Student: The target is a NUDIX hydrolase from Dermacoccus.

Target sequence: MGRGARYGRRVSAGVRIAVVALVAHDRVLLVHRHPSRQNFPDLWDLPGGHVEDGEDWSDAAARECLEELGVGVKNLLQVPVGLAIPGVDARAFVTSCWSGSPANLEPDEHADLGWFTAEELVGLTMVHPSTRAAVEGALELGISC

Starting minibinder: SELLAYALKLLVLFKIARHIFGDYPGGDKIISALIKAAKNADDDDDDDELDAEVLREFAERGDDEMMEIYKAIKKEIKKTVKKIKKAAQ

In silico complex, binder last:
Amino acid sequence: MGRGARYGRRVSAGVRIAVVALVAHDRVLLVHRHPSRQNFPDLWDLPGGHVEDGEDWSDAAARECLEELGVGVKNLLQVPVGLAIPGVDARAFVTSCWSGSPANLEPDEHADLGWFTAEELVGLTMVHPSTRAAVEGALELGISC
Amino acid sequence: SELLAYALKLLVLFKIARHIFGDYPGGDKIISALIKAAKNADDDDDDDELDAEVLREFAERGDDEMMEIYKAIKKEIKKTVKKIKKAAQ
Repeated sequence: MGRGARYGRRVSAGVRIAVVALVAHDRVLLVHRHPSRQNFPDLWDLPGGHVEDGEDWSDAAARECLEELGVGVKNLLQVPVGLAIPGVDARAFVTSCWSGSPANLEPDEHADLGWFTAEELVGLTMVHPSTRAAVEGALELGISC
Repeated sequence: SELLAYALKLLVLFKIARHIFGDYPGGDKIISALIKAAKNADDDDDDDELDAEVLREFAERGDDEMMEIYKAIKKEIKKTVKKIKKAAQ
């Protein structure tokens, strides 16, 4: 039975999420959740968020990149993630093409930006949340293609 | 690359979990159980006290829908981690 939205997103009404992998030089851009956040602080995460009413997933992906990072993404390619989660429609996009340079535009929500290889991403997803200092690298700025 | 695709899938799964369970009672514990499941993807769930506690709390609330979502996410995480390990050989 569906319930109100008090406990997270109401799953029976559908949860719609868009995430974006910005790729440069075989690295993917992540945002570091601020240590002061109430929920799940101090973790590396993909840019993205909820798909709002009147948006499709690619619109939401572009909006989140502009809001979080200050970049105008282009050439978003949807990556099939093949998830079988009831009531959830999450879509992932990748691009190597954007205008502007990624910057931390939500400093209350995110403490830092970081560029990671695929091997490093695996380590992050399997390692304790406090490994931020160990995987902090130089910020690699994305440049328009 | 195949490894990048699986790593992205795993990040997506955790982002979904945080979105769904972020404001849910015991959400921190639920996410911790999912992280533990990822670290121990090859292990039998019967030995996971945190997973058993999370499932018990869903049952006490009578929240079958959220319990099904937790189980589905856990299953996808474990499957994805196994594929990552295979691809990284």

Tutor: All the structures and binding effects we discuss are predicted by computation, not measured in a laboratory.

Student: The first candidate makes R18→K, H19→Y, I20→D and A88→Q. In helix 1, R18 pairs with target D45 near the like-charged R33, H19 meets target R9, V15 and I17, and I20 meets target V88. A88 has no steady contact. What happens?

Tutor: Predicted affinity is lower, so the start remains the parent. K18 keeps the salt bridge, Y19 lies against target I17 and H50, and D20 only grazes target V88. Putting a charge beside that valine may be the cost.

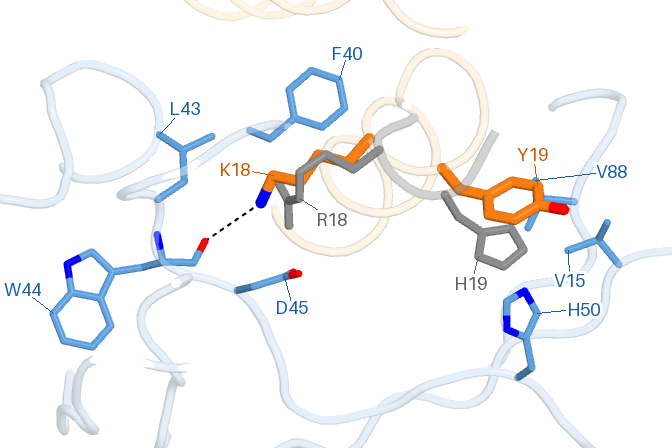
R18→K and H19→Y near target F40, D45 and H50, with old side chains gray, new ones orange and target residues blue. These views use one predicted model apiece and draw its polar contacts as dashes; some don't hold up in repeat predictions, and the text doesn't count them.

Student: What about L11→E, Y24→F and I31→S? L11 rests on target L46, L121 and T125, loop residue Y24 brushes target Y7, and I31, in helix 2, meets target F40.

Tutor: Predicted affinity is about the same, and the parent stays. E11 retains only target L46, F24 settles against target Y7, and S31 still reaches target F40. Position 11 seems to tolerate a polar residue.

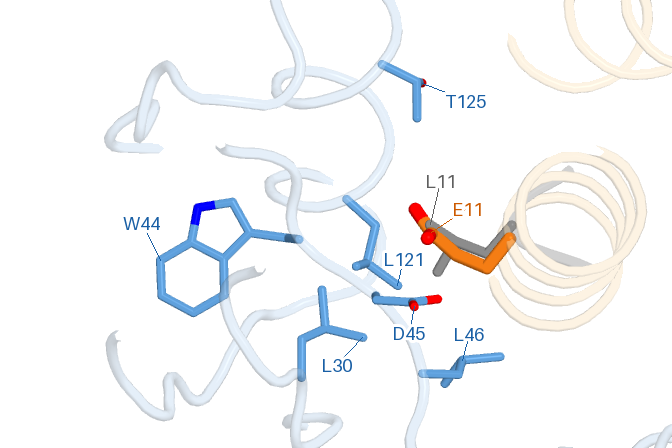
L11→E near target L46, L121 and T125.

Student: Next come L4→M, I31→F and E65→K. L4 touches target V28 and A118, I31 touches target F40, and E65, in helix 4, hydrogen-bonds to the backbone of target S12.

Tutor: The parent is kept, with little change in predicted affinity. M4 has the same neighbors, F31 adds target L43, and K65 loses the hydrogen bond. These differences may be minor or may cancel.

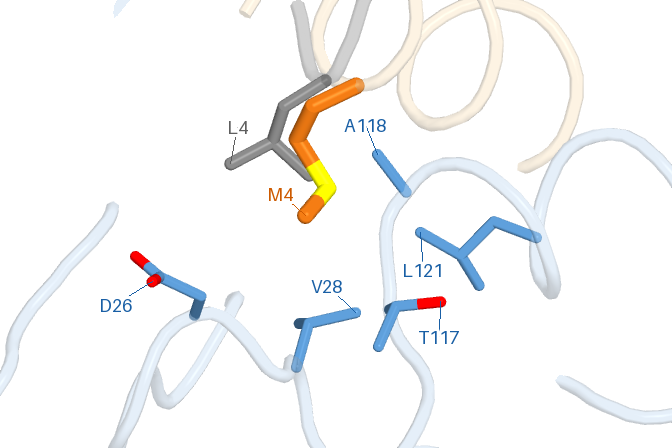
L4→M near target V28 and A118.

Student: And L13→V, G27→I and K39→L? L13 sits on target L83. In helix 2, G27 skims target F40, while K39 lies along target M126 and V127.

Tutor: This candidate has lower predicted affinity. I27 gains contact with target F40, but L39 misses target V127 and the binder's K9 leaves target L83. Extra hydrophobic surface at 27 apparently does not compensate.

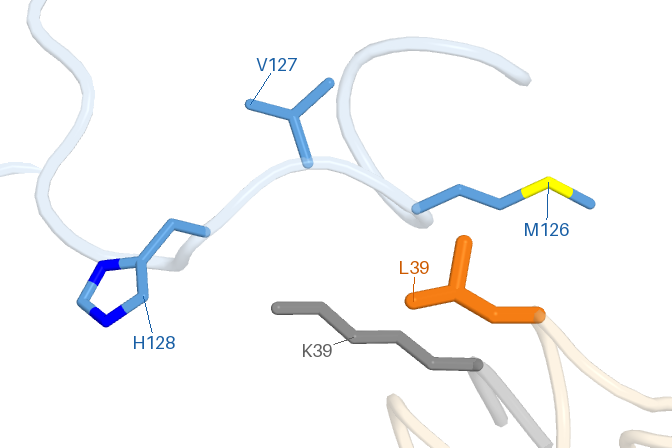
K39→L near target M126 and V127.

Student: Now take L11→Q, F14→N, R18→D and I73→G. L11 covers target L46, L121 and T125, F14 grazes target T125, R18 pairs with target D45, and I73 meets target I85.

Tutor: Predicted affinity comes out lower, and the pose shifts. D18 pairs with target R33 instead, Q11 keeps only target L46, and N14 and G73 hardly touch the target. Reversing the charge beside target D45 could hurt, as could a helix-weakening glycine.

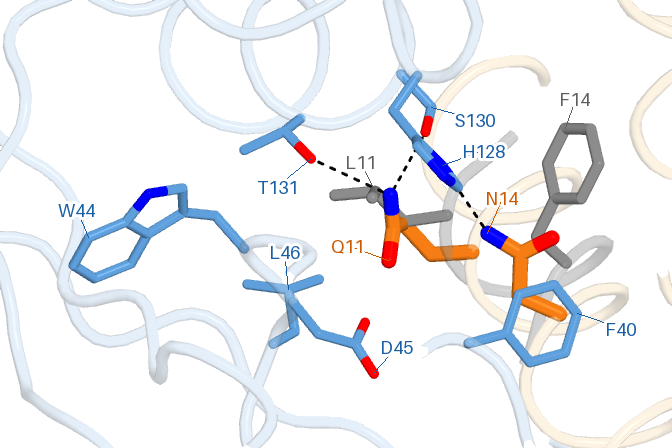
L11→Q and F14→N near target F40, D45 and L46.

Student: How do A7→F, K9→M, L10→N and D63→Q fare? A7 touches target L121, L10 touches target T125, and D63 brushes target R3. K9 meets target V81 and L83, hydrogen-bonding to the former's backbone.

Tutor: Predicted affinity is much lower. F7 reaches target A118, L121 and V122, but the binder moves, M9 lacks the hydrogen bond, and N10 leaves target T125. The bulky ring may push helix 1 out of place.

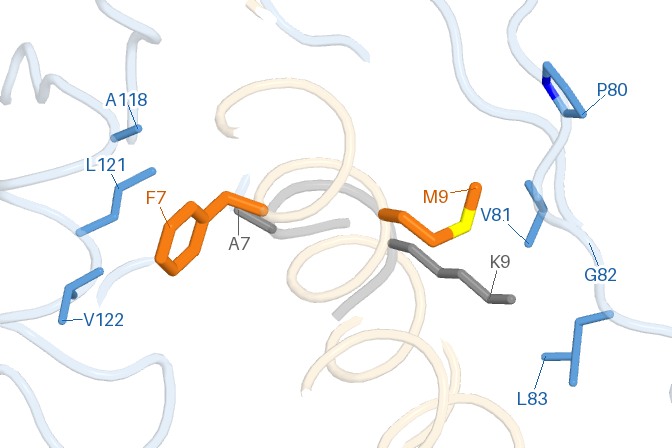
A7→F and K9→M near target V81, A118 and L121.

Student: Consider L10→A, L13→T, I69→L and E76→D. L10 contacts target T125, L13 target L83, and I69 target V11 and P86. E76 skims the target's 82–85 loop.

Tutor: The result is lower predicted affinity. A10 makes no steady contact, T13 and D76 touch target L83, and L69 trades target P86 for I85. Shrinking the leucines plausibly buries less nonpolar surface.

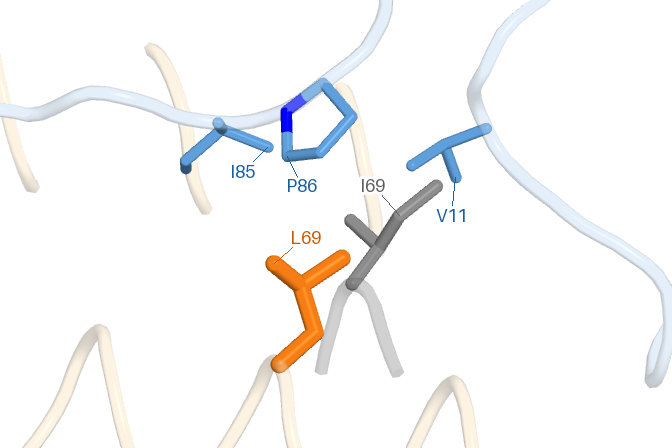
I69→L near target V11, I85 and P86.

Student: What of L4→I, K9→G and I84→M? L4 meets target V28 and A118, K9 bonds to the backbone of target V81, and I84 rests on target V122.

Tutor: Predicted affinity is lower than the parent's. M84 adds target M126, but I4 swaps target V28 for L141, the binder's L3 loses its contacts, and G9 has no steady partner. Glycine probably costs helix stability as well as the hydrogen bond.

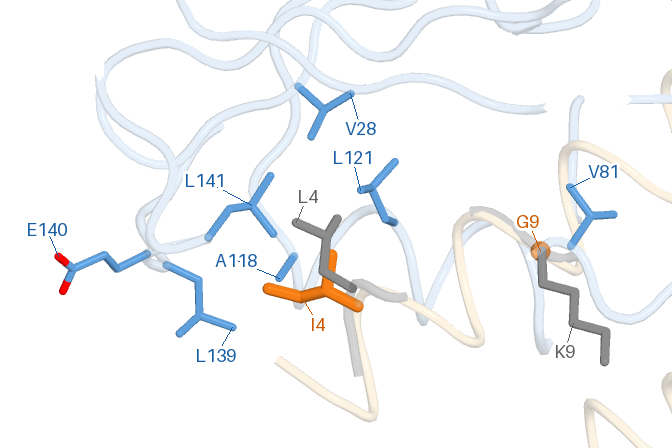
L4→I and K9→G near target V28, V81 and L141.

Student: Then there are K9→Q, L11→R, R18→K and K85→S. K9 bonds to target V81, L11 covers target L46, L121 and T125, R18 pairs with target D45 near R33, and K85 brushes target M126.

Tutor: Predicted affinity is higher, and this becomes the parent. Q9 preserves the backbone hydrogen bond, while R11 keeps leucine's contacts and hydrogen-bonds to target T125. K18 holds the salt bridge without the nearby like charge, and S85 has no steady contact. Arginine's long stem and polar tip seem suited to this mixed surface, though no edit can take sole credit.

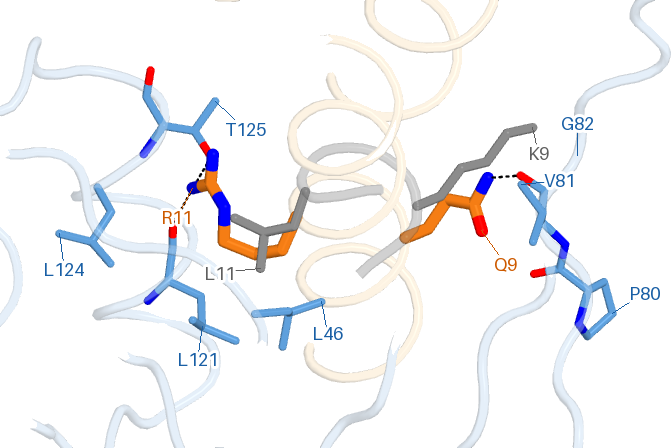
L11→R and K9→Q near target L46, V81 and T125.

Student: From that parent, what do V12→K, I16→Y and E65→K do? V12 nestles against target V81 and A92, I16 against target L83 and A90, and E65 grazes target V11 and S12.

Tutor: Predicted affinity is far lower, and no reliable binding arrangement emerges. E65→K appeared earlier without evident harm, so I suspect the charge and bulk added at snug hydrophobic positions 12 and 16.

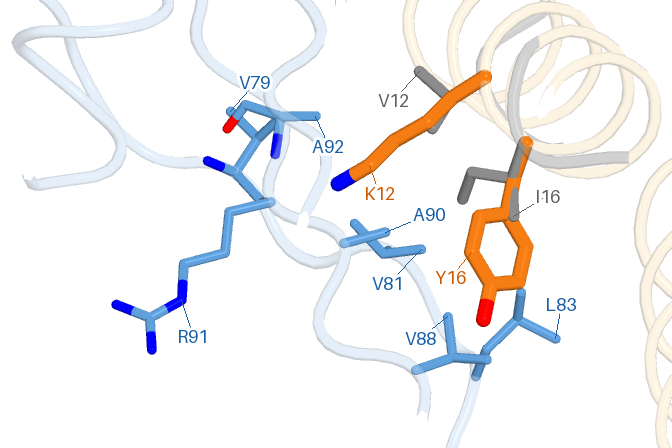
V12→K and I16→Y, overlaid on the parent's pose, near target V81, L83, A90 and A92.

Student: And L10→F, I35→L and M66→Q? L10 lies on target T125, which I35 just brushes, and M66 skims target V11.

Tutor: Here predicted affinity is much lower, and the binder cannot be placed with confidence. The old contacts hardly explain that, although the edits might disturb packing between the binder's own helices.

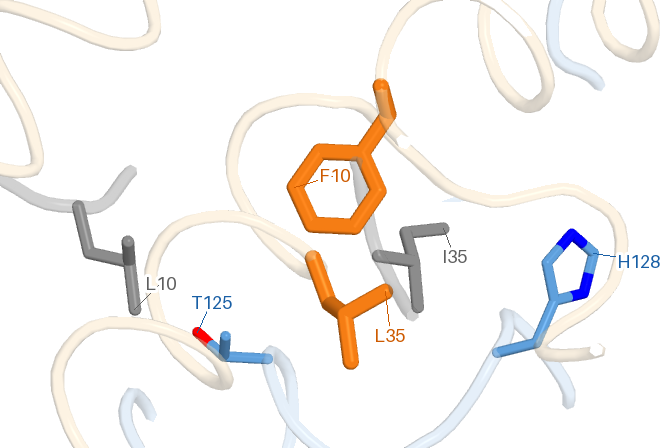
L10→F and I35→L, overlaid on the parent's pose, near target T125 and H128.

Student: What about L3→G, G27→H and V81→I? L3 touches target A118 and E119, G27 grazes target F40, and the binder's V81 meets target M126.

Tutor: Far lower predicted affinity results. H27 hydrogen-bonds to target N39 and I81 keeps target M126, but G3 loses its contacts. Removing leucine may loosen the beginning of helix 1.

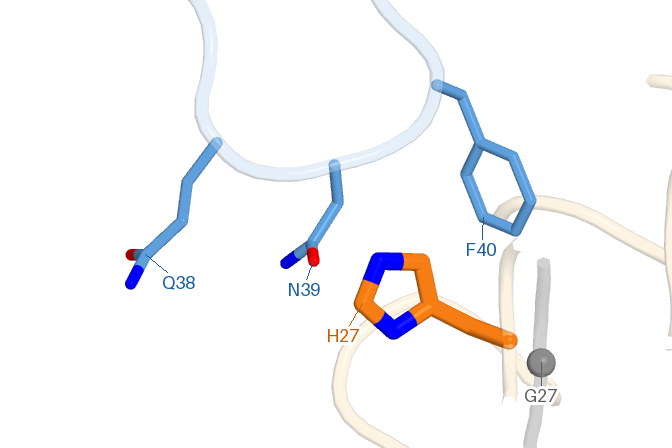
G27→H near target N39 and F40.

Student: Now F14→S, K15→Y, A38→P and I69→L. K15 lies by target V19 and G48, pairs with target D45 and bonds to the backbone of target L46. F14 and A38 skim target T125, and I69 meets target V11 and I85.

Tutor: Predicted affinity is much lower, with a shifted pose. Y15 bonds to the backbone of target G48 and G49 but cannot form the salt bridge. S14 and P38 make only glancing contact, and L69 loses target I85. The missing charge and a proline within helix 2 are both plausible causes.

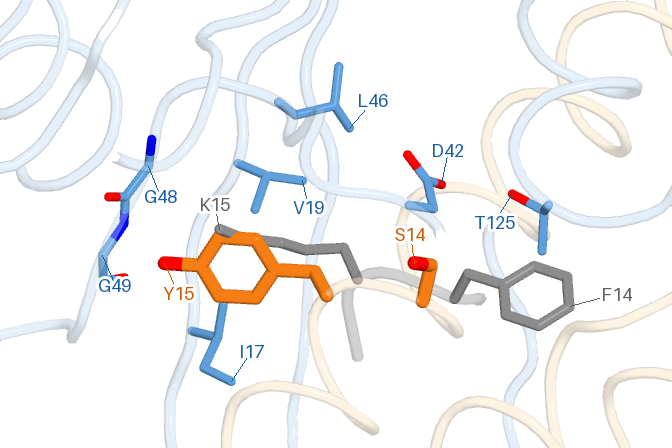
K15→Y and F14→S near target V19, D42, G48 and G49.

Student: How about L4→V, K15→R, F21→Y and E65→M? L4 touches target A118, K15 pairs with target D45, F21 brushes target F40, and E65 brushes target V11 and S12.

Tutor: This gives far lower predicted affinity and no trustworthy pose. Arginine's broader tip may fit poorly at 15, but without dependable contacts that is a guess.

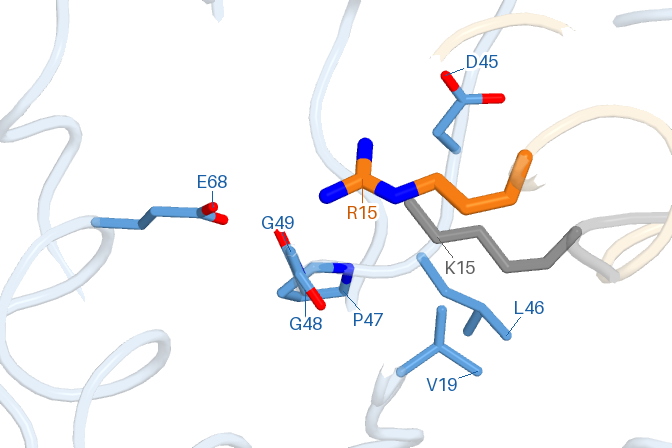
K15→R near target V19, D45 and L46.

Student: Suppose K15→R comes with D23→L and I84→V. K15 engages target D45, L46 and G48, loop residue D23 hydrogen-bonds to target N39, and I84 sits on target V122.

Tutor: Again predicted affinity is much lower. R15 keeps the salt bridge and backbone bond but loses target G48. L23 forfeits its hydrogen bond, and V84 scarcely reaches target V122. Charge alone may not suffice at 15, though the other losses could matter too.

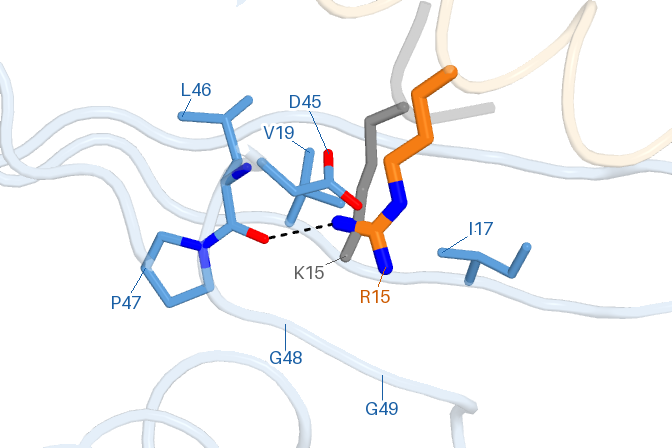
K15→R near target D45, L46 and G48.

Student: What follows from L4→M, L8→I and E60→D? L4 touches target A118, L8 touches target V28, and E60, in helix 3, has no steady contact.

Tutor: This candidate has higher predicted affinity and becomes the parent. M4 spreads across target D26, V28, T117 and A118, I8 adds target A21, and D60 still has no partner. Fuller packing is the likely reason. L4→M appeared earlier without a gain, so any benefit may depend on its neighbors.

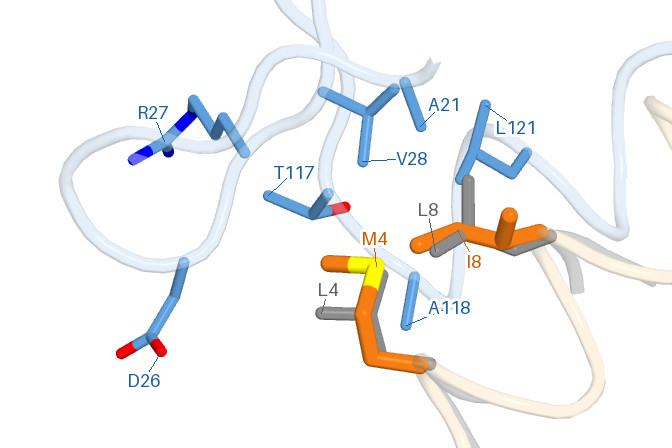
L4→M and L8→I near target A21, D26, V28, T117 and A118.

Student: And M4→N, F14→S and I84→L? M4 spans target D26, V28, T117 and A118, F14 now rests on target T125, and I84 meets target V122.

Tutor: Predicted affinity is far lower, and the binder shifts. N4 moves off to bond with the backbone of target A138 and L139, while S14 and L84 lose their former partners. The new polar bonds seem a poor exchange for hydrophobic packing.

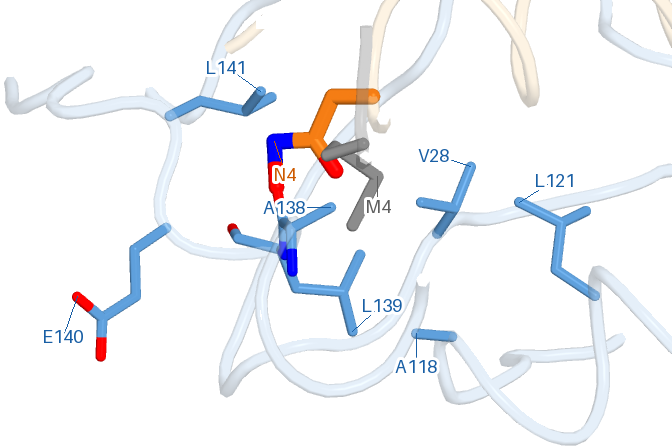
M4→N near target V28, A118, A138 and L139.

Student: Which design is best overall?

Tutor: The one carrying L4→M, L8→I, K9→Q, L11→R, R18→K, E60→D and K85→S. Its predicted affinity is much higher than the start's, and its interface is confidently modelled.

Final sequence: SELMAYAIQLRVLFKIAKHIFGDYPGGDKIISALIKAAKNADDDDDDDELDAEVLREFADRGDDEMMEIYKAIKKEIKKTVKKISKAAQ

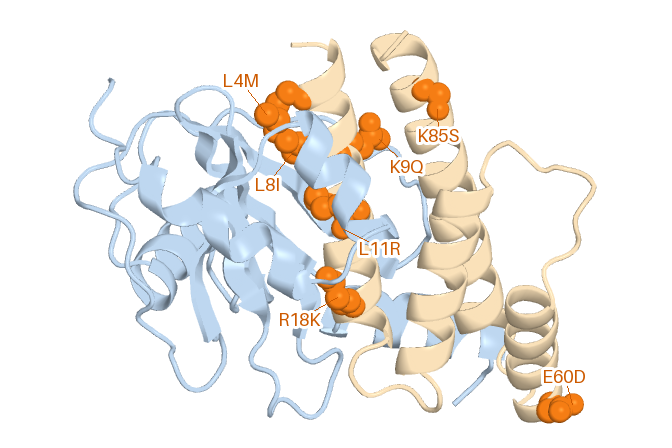
The final complex, with the target pale blue, the binder pale orange and changed side chains as orange spheres.

Student: So what does this target want from a binder?

Tutor: The predictions favor an interface built around helix 1, though the grouped edits leave individual contributions uncertain. They favor hydrophobic residues at 3, 4 and 8 against target A118, V28 and A21, a small one at 7, and compact aliphatic ones at 12 and 16 against target V81, L83, A90 and A92.

Among polar contacts, they favor lysines at 15 and 18 beside target D45, a donor at 9 for the backbone of target V81, and a long, polar-tipped residue at 11 by target L46 and L121. In support, D23 bonds to target N39, F14 covers target T125, I69 meets target I85, and I84 meets target V122.

They argue against replacing K15, adding bulk at 7, 12 or 16, and placing acids at 18 or 20 or new glycines and prolines in the helices. A new hydrogen bond does not appear to make up for losing the packing that seats helix 1.